Researcher: The difficulty with this site is that it is mixed. Leucines, prolines and phenylalanines offer greasy surface, while asparagines, histidines, acids and an arginine sit among them and penalize a side chain of the wrong polarity or charge. The target is an arylesterase from an unclassified member of the Alcaligenaceae, and the binder is a 63-residue minibinder. What should a binder put where?

Target sequence: MRWGKSIALLLGFALLLGGRAGHAAHDGPGPGQSAAVVRILVLGDSLSAEYGLPRGSGWVALMTQRLAQREQAYQIRNASISGDTTISGLQRLPAILQEFDADIMVLQLGANDGLRGLPVPDMKNNLQKMVELGQNHGARVLLVGQHIPPNYGQRYTQSFHNVYAELAGQTGSALVPFMLEGIATDAALFQADGLHPTEQAQPHIADTIWEYLEPMLPDAPQHAP

Starting binder sequence: MDEDEYGLYYAFKNLFKKAGIKDPEKTKAKHPEPFKDDDELYYKVLFEDEDTGEEKEVTFPAL

The predicted pose of the binder on its target:
Amino acid sequence: MRWGKSIALLLGFALLLGGRAGHAAHDGPGPGQSAAVVRILVLGDSLSAEYGLPRGSGWVALMTQRLAQREQAYQIRNASISGDTTISGLQRLPAILQEFDADIMVLQLGANDGLRGLPVPDMKNNLQKMVELGQNHGARVLLVGQHIPPNYGQRYTQSFHNVYAELAGQTGSALVPFMLEGIATDAALFQADGLHPTEQAQPHIADTIWEYLEPMLPDAPQHAP
Amino acid sequence: MDEDEYGLYYAFKNLFKKAGIKDPEKTKAKHPEPFKDDDELYYKVLFEDEDTGEEKEVTFPAL
């Protein structure tokens, strides 16, 4: 026993006069259970980069605050860039993974591909490669799904949205089905550009993401309420 | 179709109105074109009325 301070040793061994050694029967938290930092990478576009928002008011910052309340230590890297397409994210990701040893990667890209009318098969291929890069690096992946306006063409927009569930199934990734669930129909939650969510929307986005992220954490509750 | 599956369509309503698009559900997006203005990326998209062929341009920042 490295520490002879266990009360059970005192009670069970009136000889705790020199209990300097720990035994495997004392299952106090090991350094590896509470000392390891869990690293979360967020790779997204302006929806994750705080476009038009006060610094520190975006959903990633709100998630960071929630994670800071837990006993497990977390480090969050927000590598999101406004305007990024899936090919832009794919080109950046290898260098990011070399610099940041992510345990979880939140992948929130594809909307710019859709809004530009880019080919859905190319978007899917780029997302798949990013998922595989993250997984090969040892990260678990959370895909963040999106919808685009149906007047881009119903076949196109359905095929666009379906990519996320198809990839989650093919790669074993977790999935947020739609980042803007429950708020997309509320114009008051969007900035004057009619595209970017307001500061008031950020807690809702954080809640949507948290529902799928929290179960992936090593200290997730067994029975989340 | 569920209203959430419309995605950003409802958020775009202000942009459609400013562009003079009365029935956005009857329009089709055409020729999405990226451009930069003062180092910010924008999209310029033509929305064609599928009944009349009239085209209206909508400009918005990239995501």
């Amino acid at each position: 026993m490295r520490w002879g301070k266990s009360i059970a040793l005192l009670l069970g061994f009136a000889l705790l006069l020199g209990g300097r050694a720990g035994h495997a029967a004392h299952d106090g938290p090991g350094p590896g259970q509470s000392a390891a930092v869990v690293r979360i990478l967020v790779l997204g576009d302006s929806l994750s980069a705080e476009y038009g928002l006060p610094r520190g008011s975006g959903w990633v910052a709100l998630m960071t605050q929630r994670l800071a309340q837990r006993e497990q230590a977390y480090q969050i890297r927000n590598a999101s860039i406004s305007g990024d397409t899936t090919i832009s994210g794919l080109q950046r990701l290898p260098a990011i993974l070399q610099e940041f040893d992510a345990d979880i990667m939140v992948l929130q890209l594809g909307a710019n591909d859709g809004l530009r009318g880019l080919p859905v098969p190319d978007m899917k291929n780029n997302l798949q490669k990013m998922v595989e890069l993250g997984q090969n690096h040892g990260a678990r992946v959370l895909l963040v799904g999106q919808h685009i306006p149906p007047n881009y063409g119903q076949r196109y927009t359905q095929s666009f949205h379906n990519v996320y569930a198809e990839l989650a199934g093919q790669t074993g990734s977790a999935l947020v089905p739609f980042m803007l669930e429950g708020i997309a129909t509320d114009a008051a939650l969007f900035q004057a550009d009619g595209l970017h969510p307001t500061e008031q929307a950020q807690p809702h986005i954080a809640d949507t993401i948290w529902e799928y992220l929290e179960p992936m954490l090593p200290d997730a509750p067994q029975h989340a309420p | 179709m569920d209203e959430d599956e419309y995605g950003l369509y409802y958020a775009f309503k202000n942009l459609f109105k400013k562009a003079g698009i009365k029935d956005p559900e009857k329009t089709k997006a055409k020729h999405p074109e990226p451009f930069k203005d003062d180092d910010e990326l924008y999209y310029k998209v033509l929305f064609e009325d599928e009944d009349t062929g009239e085209e209206k341009e909508v400009t918005f920042p990239a995501l």

Modeller: One caution applies throughout: both the structures and the effects on binding are computed estimates, and no experiment has tested them. The starting design is the first parent. Its N-terminal loop and first helix lie along the target's H147-P150 loop and F190-L195 region. Its strands reach target residues N151, N112 and R116, and its C-terminus sits near S46 and H196.

Researcher: Take Y9F first. Binder Y9, in the N-terminal loop, packs against target P149 and P150. What happens without its hydroxyl?

Modeller: The mutant ranks about level with the parent, which stays as it was. F9 still covers P149 and P150 and also touches N151, while binder L8 loses L180 and F190. Y9 made no hydrogen bond to the target here, which probably explains why its hydroxyl is dispensable.

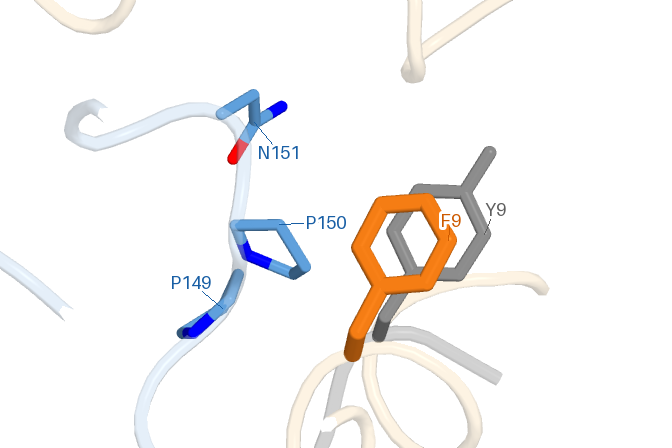
Close-up of Y9F, with the old side chain in gray, the new one in orange and target residues P149, P150 and N151 in blue. Each close-up shows one of several predicted models, with close polar atoms joined by dashes; the text goes by what most predictions agree on, which may be fewer bonds.

Researcher: Next, Y9D+P32K+E40D+A62P. Y9 packs as before, and P32, in a loop, packs on target R116. E40, on strand 3, hydrogen-bonds to target Y51, and A62, near the C-terminus, uses its backbone to hydrogen-bond to H196.

Modeller: This mutant is expected to be a far weaker binder, so the parent is kept. The model finds no dependable placement for it, and new contacts can't be read. Y9D may contribute, since it puts a charge where a ring met prolines, but the four mutations can't be separated.

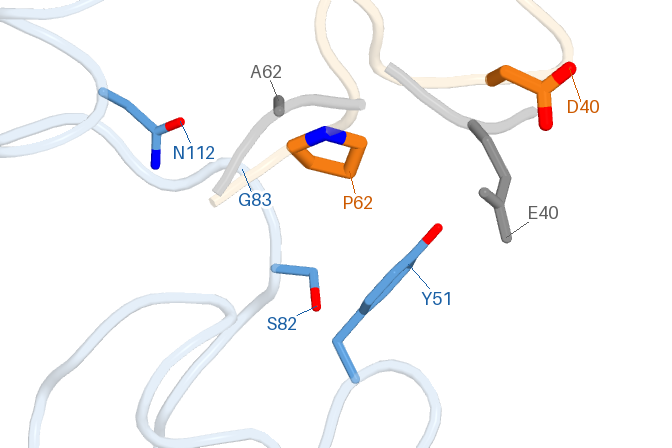
Close-up of A62P and E40D near target residues Y51, S82, G83 and N112.

Researcher: What about P24T+A29V+P32L? Loop residue P24 only grazes target N151. A29, on strand 1, pairs backbone to backbone with N151 and packs on Y152, and P32 packs on R116.

Modeller: It ranks worse, and the parent stands. Yet V29 keeps the backbone pairing and adds packing on N151, L32 still covers R116, and T24 gains a backbone hydrogen bond to N151. Elsewhere, L8 loses F190. The contacts don't account for the drop, and no single mutation can be blamed.

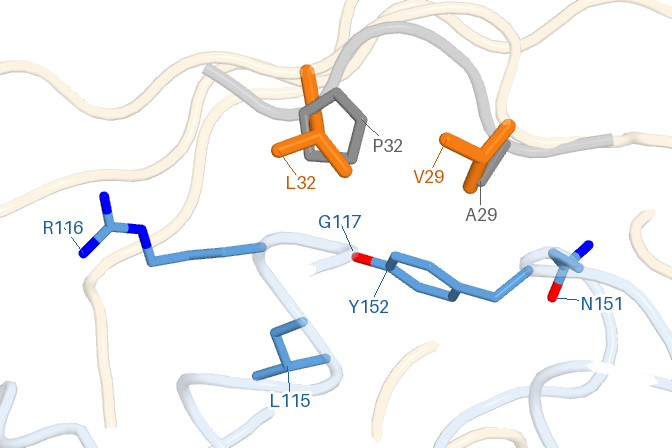
Close-up of P32L and A29V with target residues L115, R116, G117, N151 and Y152.

Researcher: Now M1F+Y6F+A11K. M1 has no steady contact with the target, Y6 packs on target P150 from the loop, and A11, on helix 1, packs on F190.

Modeller: The mutant is a far poorer predicted binder, and the parent is unchanged. Its pose is too uncertain to yield contacts. A likely contributor is A11K, which swaps a small nonpolar group for a long charged one facing a phenylalanine, though the mutations came as a set.

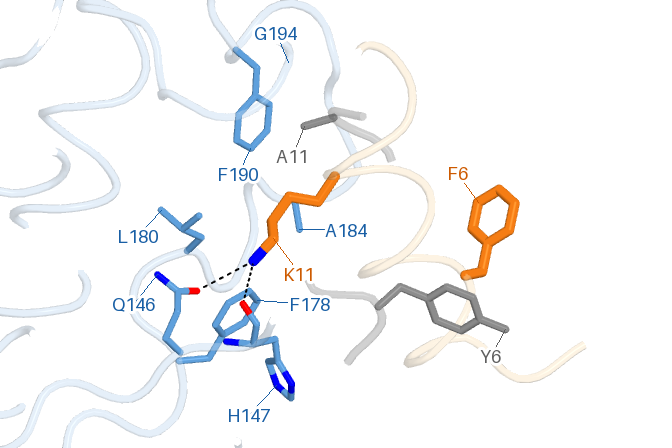
Close-up of A11K and Y6F around target residues H147, F178, L180, A184, F190 and G194.

Researcher: Consider D4Y+G7Q+Y43F+L63K. D4 packs on target F178 but lies near E181, a like charge, and G7 lightly touches H147, F178 and A184. Y43, on strand 3, hydrogen-bonds to N112 and packs on N112, L115 and R116. L63, at the C-terminus, packs on L47, L115, L195 and H196, while its backbone bonds to S46, G83 and N112.

Modeller: It ranks far worse, so none of the four is carried forward. No reliable arrangement emerges at the interface. L63K probably hurts by placing a charged chain in a pocket lined with leucines, but its share can't be isolated.

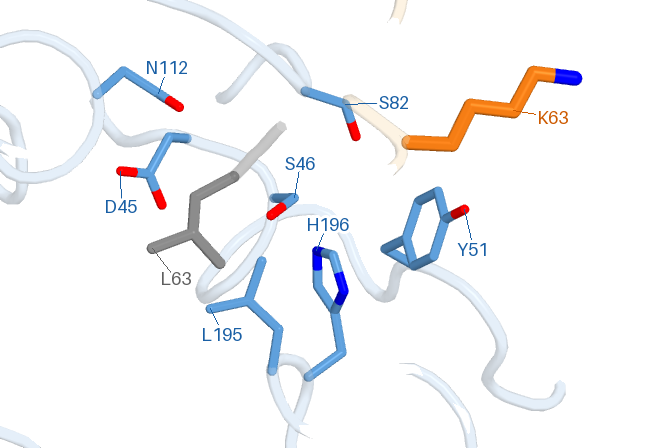
Close-up of L63K, with the variant laid onto the earlier design's pose, near target residues D45, S46, N112, L195 and H196.

Researcher: And E5D+E40V+P61R+L63E? E5, in the loop, packs on target H147. E40 bonds to Y51, P61, on strand 4, packs on D193 and H196, and L63 has the contacts just described.

Modeller: The mutant is expected to be a far weaker binder, and the parent remains. The predicted position is again too unsure to interpret. E40V gives up a side chain able to hydrogen-bond to Y51, which may be part of the cost, but three other mutations came with it.

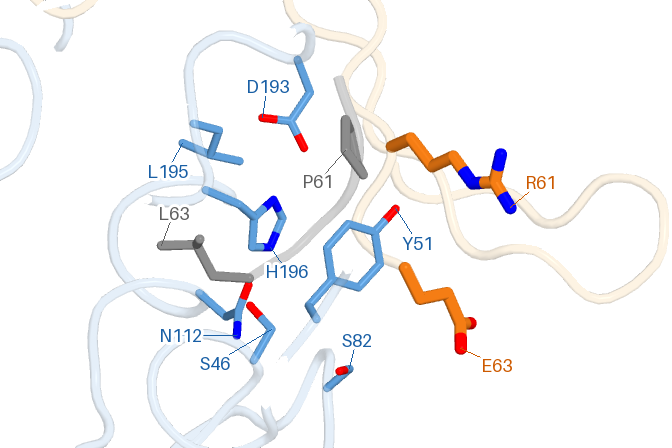
Close-up of L63E and P61R, with the variant laid onto the earlier design's pose, near target residues S46, N112, D193, L195 and H196.

Researcher: Y10F is a single mutation. Y10 begins helix 1 and packs on target T185.

Modeller: It ranks about equal to the parent, which is retained. F10 still packs on T185. Around it, D4 trades its F178 packing for a backbone hydrogen bond to H147, L8 loses L195, and F47 gains Y152. The ring seems to supply the contact at position 10, with little need for the hydroxyl.

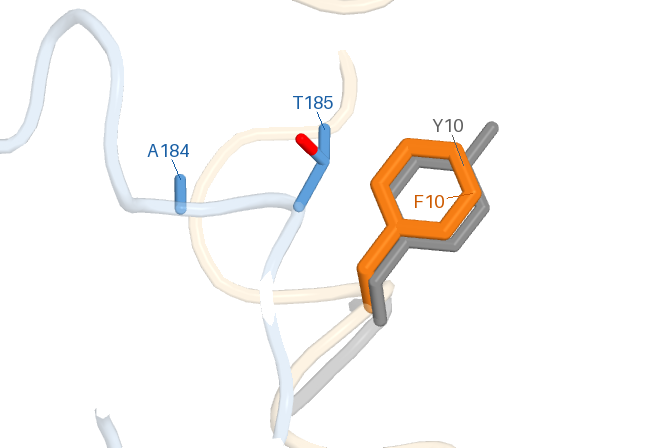
Close-up of Y10F beside target residues A184 and T185.

Researcher: Then E5Y+L8I+A29G+L41M. E5 packs on target H147, and L8 packs on L180, F190 and L195. A29 pairs with N151 and packs on Y152, while L41, on strand 3, just reaches G83.

Modeller: This is a far poorer predicted binder, and the parent stays. Y5 only brushes A184 and T185, I8 shifts to P149, G29 barely meets N151, and M41 has no steady contact. D4 and Y6 also lose their packing on F178 and P150. The broad loss of contact fits the ranking, without showing which mutation starts it.

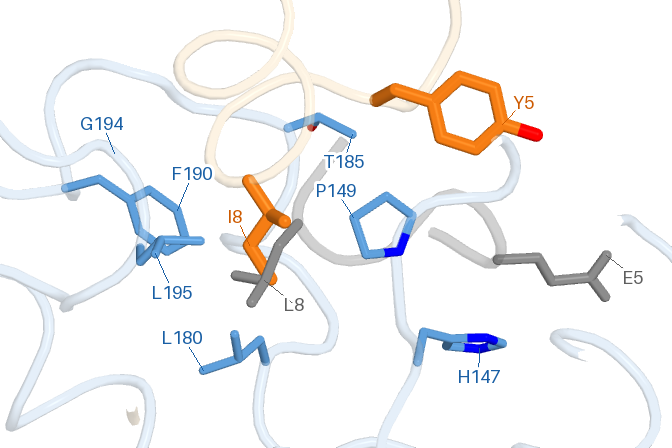
Close-up of L8I and E5Y among target residues H147, P149, L180, T185, F190 and L195.

Researcher: How does L41P+Y43S+P61W fare? L41 lightly touches G83, Y43 bonds to N112 and packs on N112, L115 and R116, and P61 packs on D193 and H196.

Modeller: It ranks far worse, leaving the parent as it was. The model can't place this mutant with confidence. Y43S keeps a hydroxyl but removes the ring that covers L115 and R116, a plausible part of the loss.

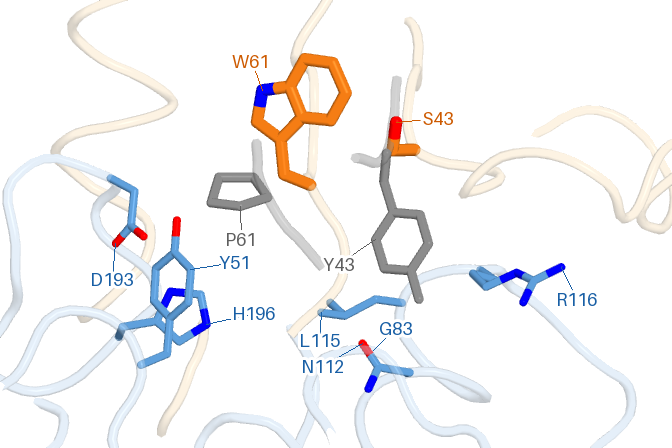
Close-up of Y43S and P61W near target residues N112, L115, R116, D193 and H196.

Researcher: L8Y+Y10K+F12M changes the loop and helix 1 together. L8 packs on target L180, F190 and L195, Y10 on T185, and F12 on L195.

Modeller: The mutant is on a par with the parent, so the parent is kept. Y8 holds L180 and F190 but gives up L195, K10 still packs on T185, and M12 keeps L195 and adds P149. D4 no longer packs on F178 or sits close to E181. Methionine is nonpolar like phenylalanine, which may be why position 12 accepts it.

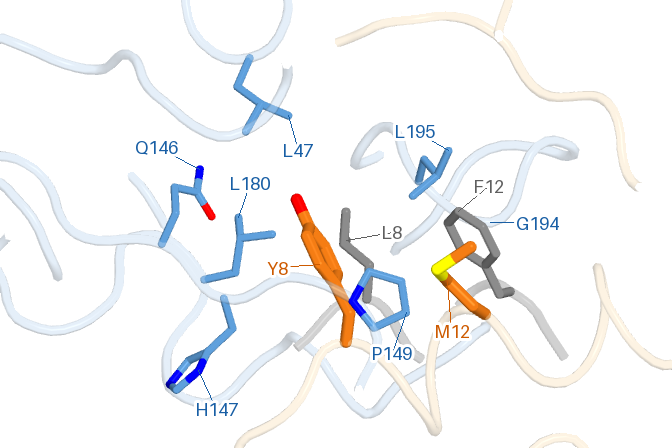
Close-up of L8Y and F12M with target residues L47, H147, P149, L180 and L195.

Researcher: A29L tests strand 1 alone. A29 pairs its backbone with N151 and packs on Y152.

Modeller: It is expected to be a far weaker binder, and the parent holds. There is no trustworthy pose to read. Since this is the only mutation, the effect belongs to position 29, where leucine's extra bulk probably interferes with the close approach to N151 and Y152.

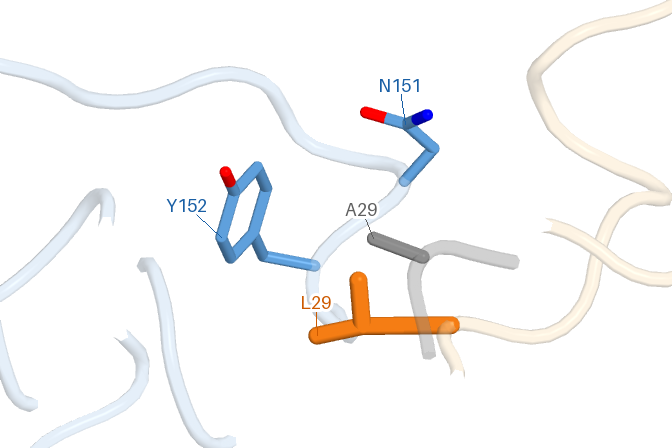
Close-up of A29L at target residues N151 and Y152.

Researcher: Now Y6F+G7E+L8F+K28R. Y6 packs on target P150, G7 grazes H147, F178 and A184, and L8 packs on L180, F190 and L195. K28, on strand 1, packs on G153.

Modeller: This one ranks better, and all four mutations pass into the new parent. F8 now packs on H147, I148, F178 and A184. E7 packs on T185, though near the like-charged E181, R28 keeps G153, and F6 has no steady contact. K18 gains a side-chain hydrogen bond to the backbone of A192, and F47 packs on Y152. The aromatic ring at position 8 may suit this surface, but the gain belongs to the set.

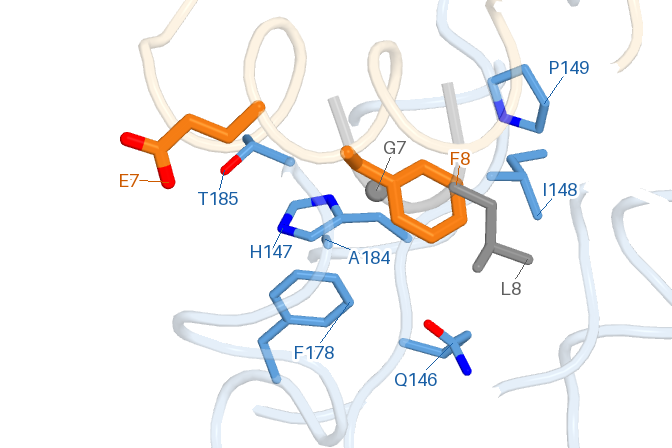
Close-up of L8F and G7E, with the old binder laid onto the new pose, near target residues H147, I148, F178, A184 and T185.

Researcher: F16L is next. F16, on helix 1, barely meets target N151.

Modeller: The mutant is a better predicted binder and becomes the parent. L16 touches N151 just as lightly. Meanwhile F6 gains N151, Y9 gains L195 and A11 gains A187, whereas K18 loses its bond to A192, P24 its backbone bond to N151, and F47 its Y152 packing. The improvement is due to F16L, but the mixed contacts don't say why.

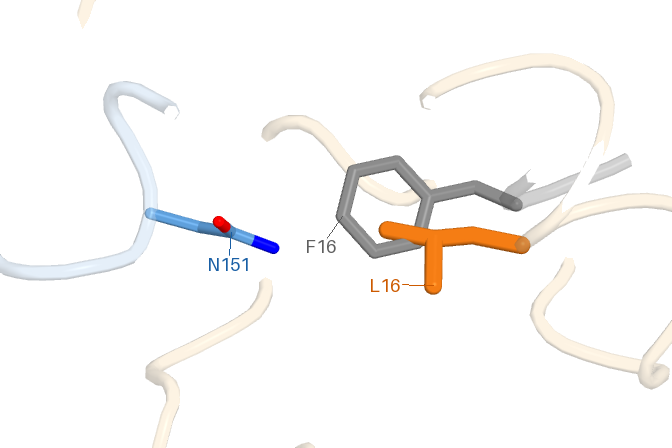
Close-up of F16L beside target residue N151.

Researcher: On that parent, try E5W+T27Y+Y43S+A62N. E5 now packs on target P150. T27, on strand 1, hydrogen-bonds to N151, Y43 holds N112, L115 and R116, and A62 bonds to H196 through its backbone.

Modeller: It ranks far worse and is set aside. The interface can't be resolved. Losing the Y43 ring may again uncover L115 and R116, but the other three mutations could matter as much.

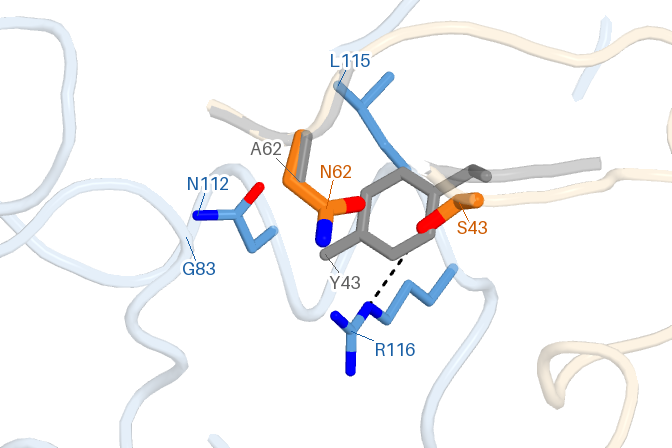
Close-up of A62N and Y43S near target residues G83, N112, L115 and R116.

Researcher: What of F6T+F12H+P61D+L63M? F6 packs on target P150 and N151. F12 packs on P149 and L195 and pairs its backbone with G194. P61 packs on Y51 and D193, and L63 keeps its leucine and backbone contacts.

Modeller: The mutant is a far poorer predicted binder, so the parent is unchanged. Its placement remains unclear. F12H puts a more polar ring against P149 and L195, one possible cause among four.

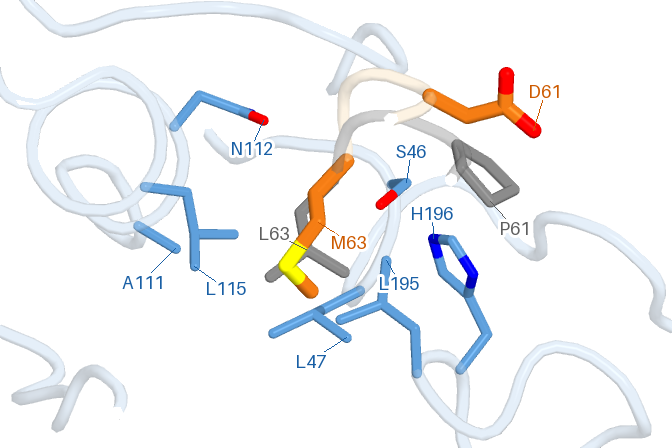
Close-up of L63M and P61D near target residues S46, L47, A111, L115, L195 and H196.

Researcher: And E5Q+F12E+L63E, where E5 packs on P150 and F12 and L63 make the contacts just given?

Modeller: It is expected to be a far weaker binder, and the parent stays. Nothing firm can be said about its contacts. Two of the mutations put negative charge where the parent meets leucines, a likely mismatch, though E5Q can't be excluded.

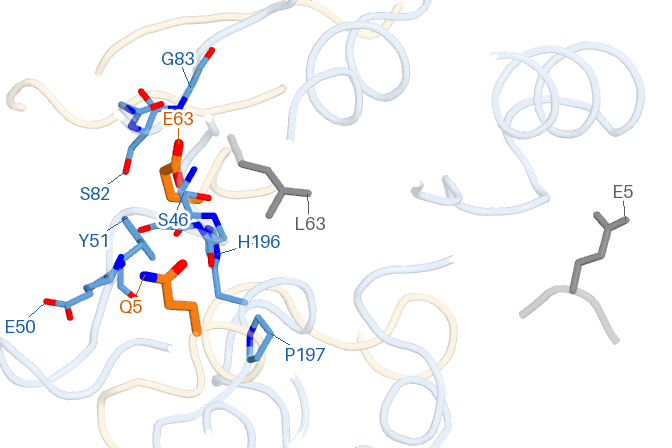
Close-up of L63E and E5Q, with the variant laid onto the earlier design's pose, near target residues S46, L47, Y51, G83 and H196.

Researcher: T27S is milder. T27's side chain hydrogen-bonds to N151.

Modeller: It ranks about the same, and the parent is kept. S27 retains that bond and adds one from its backbone. P24 also gains a backbone bond to N151, and A29 packs there. Serine still has a hydroxyl, which probably explains the tolerance.

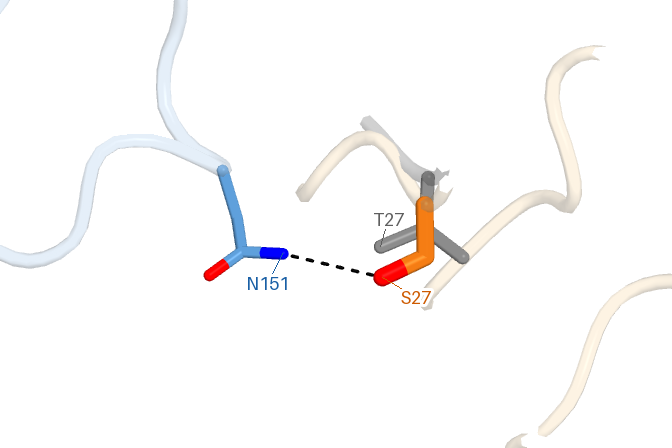
Close-up of T27S at target residue N151.

Researcher: Y9F returns in Y9F+L15R+D39G. Y9 now hydrogen-bonds to the backbone of H147 and packs on H147, I148, P149 and L195. L15, on helix 1, packs on D193, and loop residue D39 has no steady contact.

Modeller: This mutant ranks better, and its three mutations are carried forward. F9 keeps all the packing but not the hydrogen bond, R15 still packs on D193, and G39 remains without steady contact. Y10 loses T185. R15 brings a positive charge to an acid, which may help, but the credit is shared.

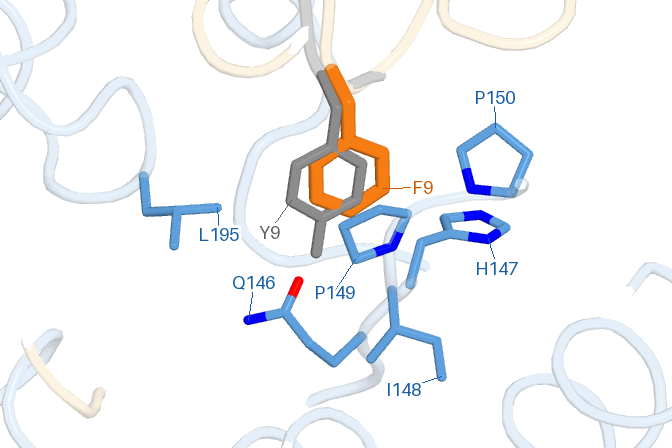
Close-up of Y9F near target residues H147, I148, P149, P150 and L195.

Researcher: Which design stands as the overall best?

Modeller: That last parent, which carries Y6F+G7E+L8F+Y9F+L15R+F16L+K28R+D39G. It is expected to be a far stronger binder than the starting design, and its predicted interface is confident.

Final binder sequence: MDEDEFEFFYAFKNRLKKAGIKDPEKTRAKHPEPFKDDGELYYKVLFEDEDTGEEKEVTFPAL

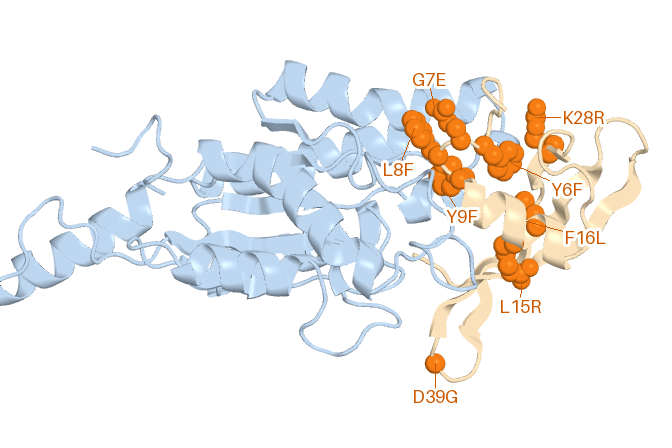
The whole final complex, with the target in pale blue, the binder in pale orange and the side chains that differ from the start as orange spheres.

Researcher: So what does this target want from a binder?

Modeller: The predictions favor a nonpolar, largely aromatic face on the N-terminal loop and helix 1. Binder F6, F8, F9 and F12 meet target H147-N151, F178, A184 and L195. Position 9 takes Y or F, and position 12 takes M within a neutral set, while sets with Y9D, F12H or F12E rank far worse. A11 is best left small, since its one replacement, lysine, came in a failing set. Position 10 is forgiving. R15 beside D193 is promising but unproven alone.

On strand 1, the predictions favor alanine at 29: leucine alone is far worse, and sets with valine or glycine also lose. T27 should keep a hydroxyl for N151. On strand 3, Y43 and E40 look worth keeping for N112, L115, R116 and Y51, as every set that changes either ranks far worse.

At the C-terminus, L63 sits among L47, A111, L115 and L195. Sets with K, E or even M there all rank far worse, as do those changing P61 or A62, though none was tested alone. Avoid charge against the leucines and bulk at position 29. F16L is a reminder that a residue with hardly any target contact can still shift the prediction.